The target is a DUF1653 domain-containing protein from Lachnospiraceae.

Target sequence: MHMEHHIPQKGECYRHFKGNRYQVLAVASHSETAQQLVVYEGLYGEHPVYARPLEQFMSRVDREKYPDTAQEFRFQLEGEDGDPIGEERSLIMEFLDLDTKEEKVEFLQRERMNMTEDFLSAAAMSLDYVENSEDLDLRYEGLMHYLKTLIRFENRRGR

Starting binder, an 89-residue miniprotein: QPKTYTIIIIDDPDAPDDYVKIENGTVTIPANATDEAVQQAVNQAAASGGGVEALMRAVLRQLRDFKGAESRRPRRVLKRLLRALLARR

All structures and binding outcomes here are computed predictions, untested by experiment.

## Variant 1: R75F + R76K

After R75F + R76K, the predicted interface is plausibly less stable. In the starting design, our reference, R75 on helix 3 forms a salt bridge with target D97, while R76 has no lasting contact. Phenylalanine cannot replace that charge, a possible cause, but the swaps come together and the variant cannot be reliably placed on the target.

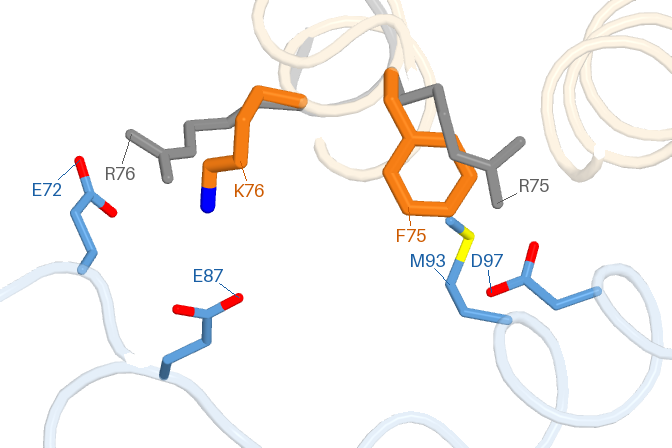
R75F + R76K near target E72, E87, M93 and D97, with old side chains gray, new ones orange and target residues blue. Dashes in these pictures mark polar contacts in a single prediction; the description keeps to bonds found in a majority of the models.

## Variant 2: L82I

With L82I in the binder, predicted affinity falls. L82 on helix 3 grazes target I92, whereas isoleucine makes no steady contact. The binder shifts, and its K67 loses a hydrogen bond to the backbone of target L96. Branching nearer the backbone may fit this position poorly.

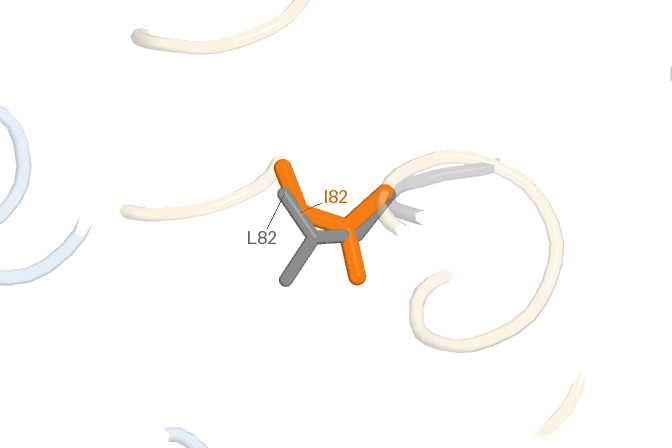
L82I, with no target residue close enough to draw.

## Variant 3: R76E

R76E is predicted to hinder binding. Neither side chain at this helix 3 position keeps contact with the target. The charge reverses and the binder moves, but the contacts do not explain the loss.

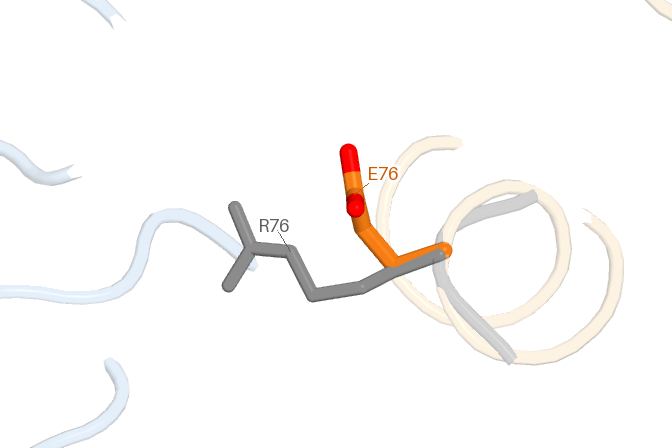
R76E, with no target residue within drawing range.

## Variant 4: K21Y + F66E

K21Y + F66E leaves the modelled hold looser than the reference's. Neither position, on strand 2 and in a loop respectively, engages the target before or after. As the binder repositions, its L82 settles against target I92 and its R61 loses a salt bridge to target D128. We cannot assign the loss to either swap.

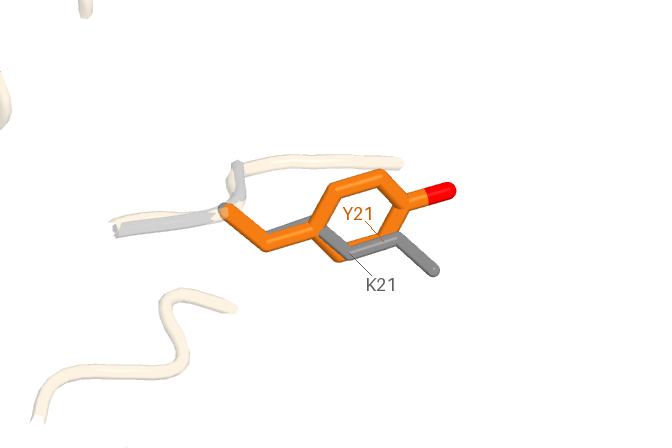
K21Y, with no target residue near enough to show.

## Variant 5: R61N

Predicted binding strength for R61N seems level with the reference. R61 on helix 2 pairs with target D128, and the shorter, neutral asparagine gives this up. Binder L82 meanwhile gains contact with target I92. The salt bridge appears dispensable, or its loss is offset.

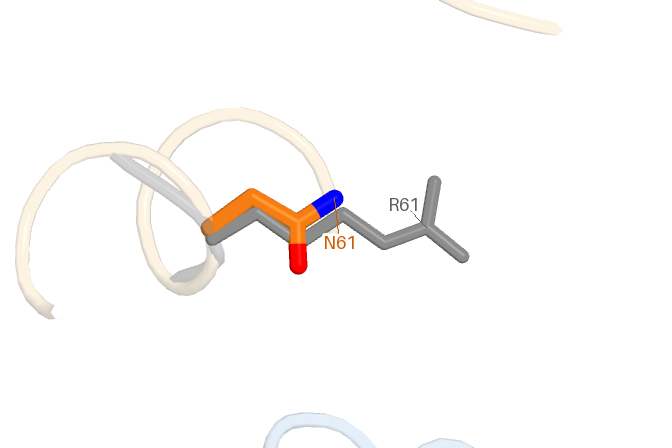
R61N, with no target residue close enough to appear.

## Variant 6: D35Q + L63V

After D35Q + L63V, the modelled interface is plausibly as stable as before. Loop position 35 stays out of contact. On helix 2, valine lies against target M93 and L96 as leucine does, so a smaller nonpolar group seems sufficient.

The binder shifts, bringing its L82 onto target I92. It loses the salt bridge from R61 to target D128, and hydrogen bonds from R64 and K67 to the target backbone at S126 and L96.

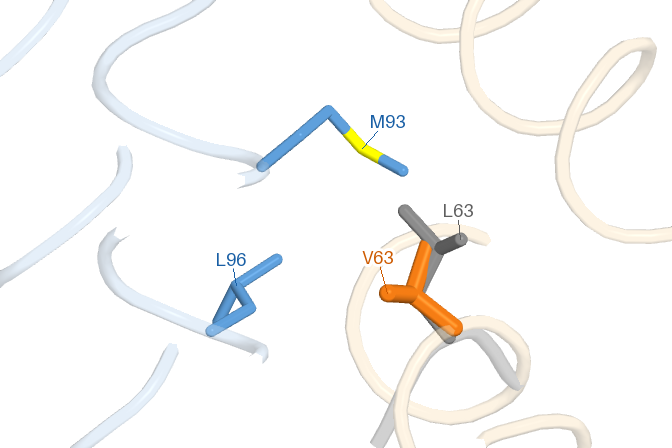
L63V beside target M93 and L96.

## Variant 7: L60N

When we introduce L60N, predicted affinity falls sharply. L60 on helix 2 rests against target A122, M125 and S126, and with asparagine no dependable binding arrangement emerges. Burying an amide on this largely nonpolar patch probably costs hydrogen bonds to water without replacing them.

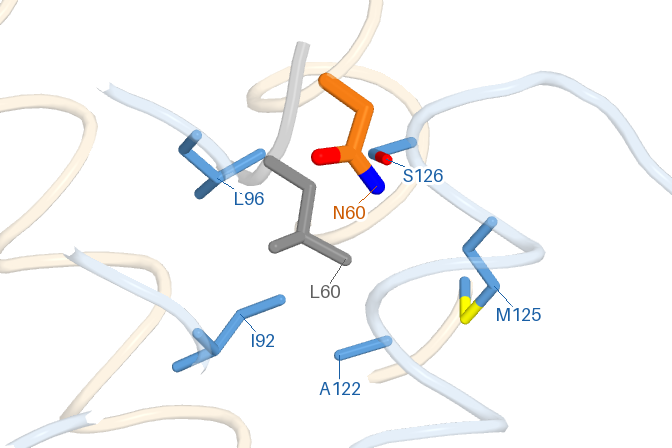
L60N among target I92, L96, A122, M125 and S126.

## Variant 8: L60Y

For this binder, L60Y is expected to hinder binding. Tyrosine keeps target M125 and S126, but trades A122 for L96. The binder moves, its L63 leaves target L96, and its K67 loses contacts with target L96 and D97.

New salt bridges, from binder R75 to target D81 and binder K79 to target D83 and D97, do not make up the difference. The ring may be too bulky here.

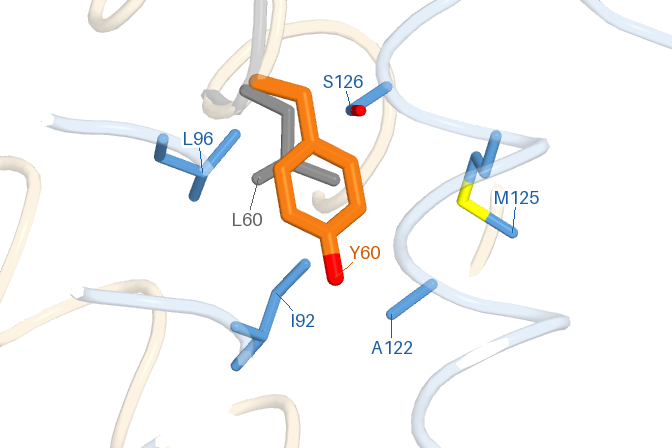
L60Y with target I92, L96, A122, M125 and S126.

## Variant 9: L86F

L86F leaves the predicted hold about as it was. L86 on helix 3 leans on target D118, and phenylalanine keeps that contact while also reaching A122. There seems to be room for a ring, but little reward.

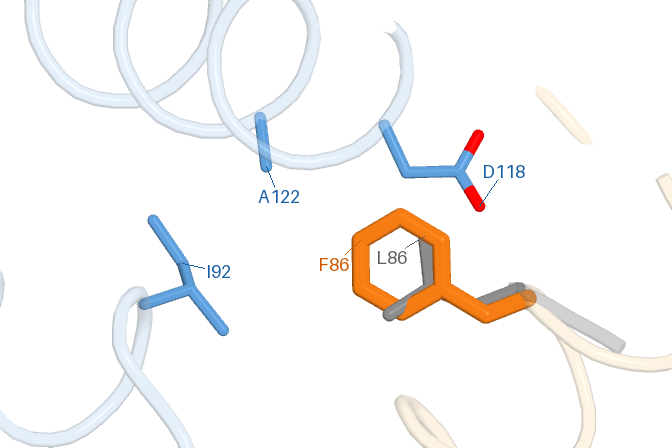
L86F near target I92, D118 and A122.

## Variant 10: E36R + E53M

Computed binding strength for E36R + E53M seems level with the reference. Position 36 on helix 1 makes no steady contact either way. On helix 2, E53 only brushes target M125, while methionine nestles against it, a natural nonpolar pairing.

With a shift, binder K79 pairs with target D97 and binder R83 meets target M93, but binder K67 loses its salt bridge to target D99. These changes may cancel.

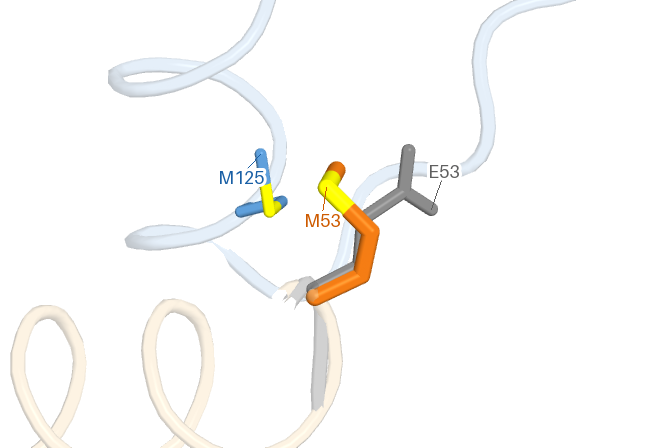
E53M next to target M125.

## Variant 11: L60V

After L60V, the predicted interface is plausibly more stable. Valine retains target A122, M125 and S126 and adds L96, while binder R64 comes to rest against target S126. Taken with asparagine and tyrosine, this suggests that the patch prefers a compact nonpolar group, which may let helix 2 sit more snugly. This variant becomes the reference.

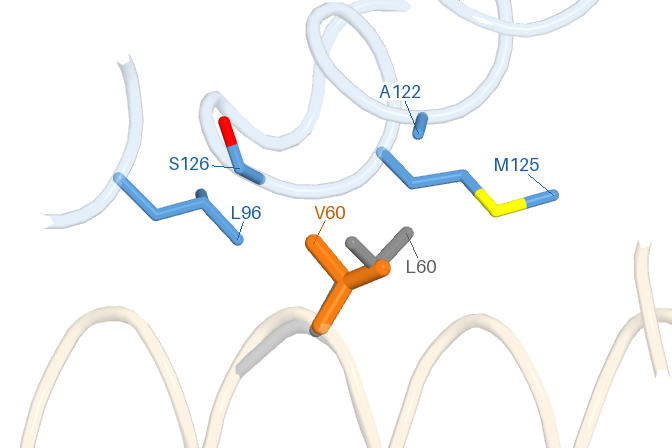
L60V against target L96, A122, M125 and S126.

## Variant 12: T34L + L63V

With T34L + L63V added, predicted affinity rises substantially. Loop position 34 is out of contact before and after. V63 keeps target L96 but lets go of M93.

The binder repositions and another loop engages: P16 lies against target N20, and D17 and D18 form salt bridges with target R21 and R15. Binder K67 loses contacts with target L96 and D97, and binder R83 loses its salt bridge to target E87.

The added loop contacts may explain the gain, but neither swap is isolated, and L63V was part of a neutral pair when position 60 was leucine. Both swaps join L60V in the reference.

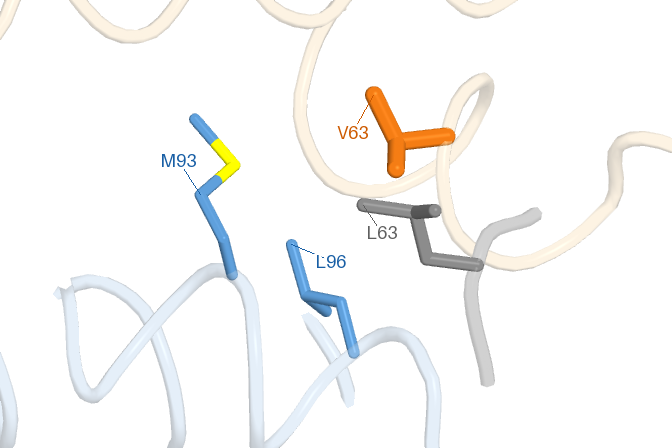
L63V alongside target M93 and L96.

## Variant 13: K79Q

K79Q is predicted to hinder binding severely. In the current reference, K79 on helix 3 touches target M93 and forms salt bridges with target D81, D83 and D97. Neutral glutamine retains only M93, suggesting that this acidic cluster needs a positive partner.

The binder shifts and its L82 gains target I92, but its D17 parts from target R21, and its R75 loses bonds to target D81 and the L96 backbone.

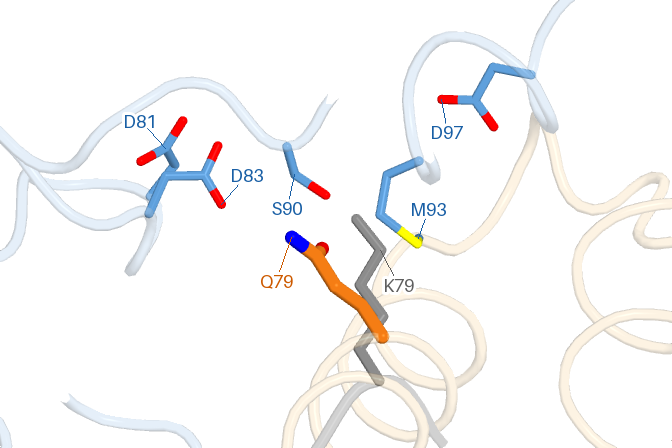
K79Q amid target D81, D83, S90, M93 and D97.

## Variant 14: L86A

L86A leaves the modelled hold looser. Alanine still touches target D118, yet the binder moves. Its P16 and D17 separate from target N20 and R21, and its R75 loses the hydrogen bond to the target's L96 backbone. Since phenylalanine was tolerated earlier, bulk here may help brace the binder.

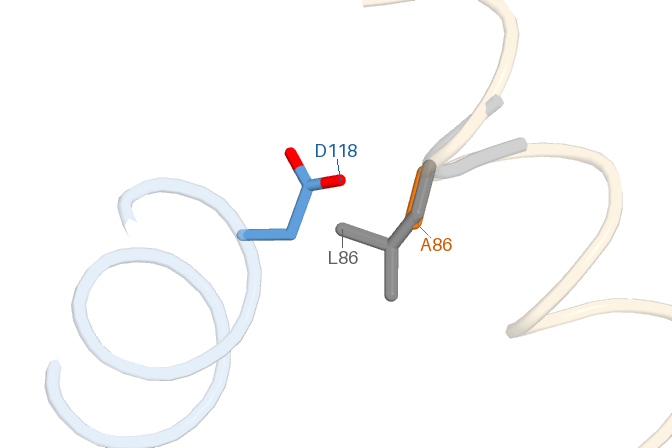
L86A beside target D118.

## Variant 15: D17S + Q40E

Predicted binding strength for D17S + Q40E seems far lower than for the reference. Serine gives up the loop's salt bridge to target R21, while position 40 on helix 1 stays out of contact.

Binder Y19 gains target K18 and G19, binder R80 pairs with target E78, and binder R76 is no longer close to the like-charged target R21. However, binder R75 loses its salt bridge to target D81, and binder K79 no longer rests against it. Losing D17's charge is a plausible cause, though Q40E may contribute.

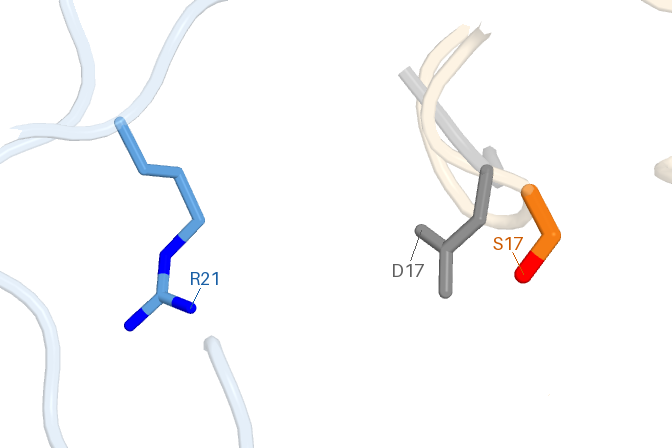
D17S near target R21.

## What the target favors

The best design is variant 12, carrying T34L + L60V + L63V and predicted to bind far better than the start.

Final sequence: QPKTYTIIIIDDPDAPDDYVKIENGTVTIPANALDEAVQQAVNQAAASGGGVEALMRAVVRQVRDFKGAESRRPRRVLKRLLRALLARR

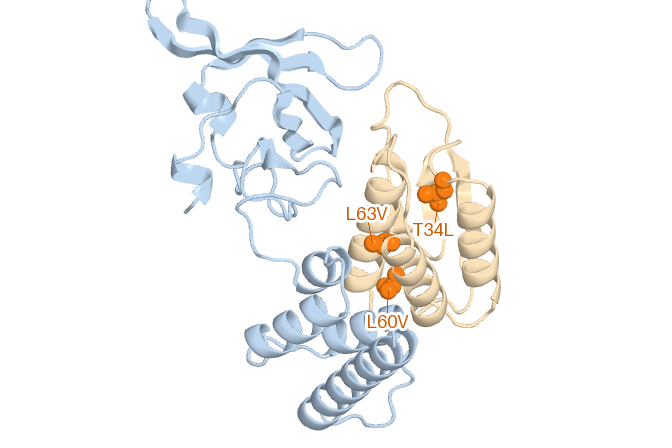
The final complex, with the target pale blue, the binder pale orange and side chains that differ from the start as orange spheres.

The predictions favor nonpolar side chains on helix 2 against target L96, M125 and S126: valine at binder position 60, flanked by M56 and V63. On helix 3, they favor leucine over isoleucine at 82, and a sizeable hydrophobic group at 86, against target D118.

Around this core, they favor complementary charges. Binder K79 has the clearest support, sharing the target's D81, D83 and D97 cluster with R72, R75 and R83. Binder R64 reaches target S126 and D128, and binder R89 meets target E117 and D118. The binder's acidic D17 and D18 face target R21 and R15, though neither was changed alone.

The predictions argue against asparagine or tyrosine at 60, glutamate at 76, loss of charge at 79 and alanine at 86.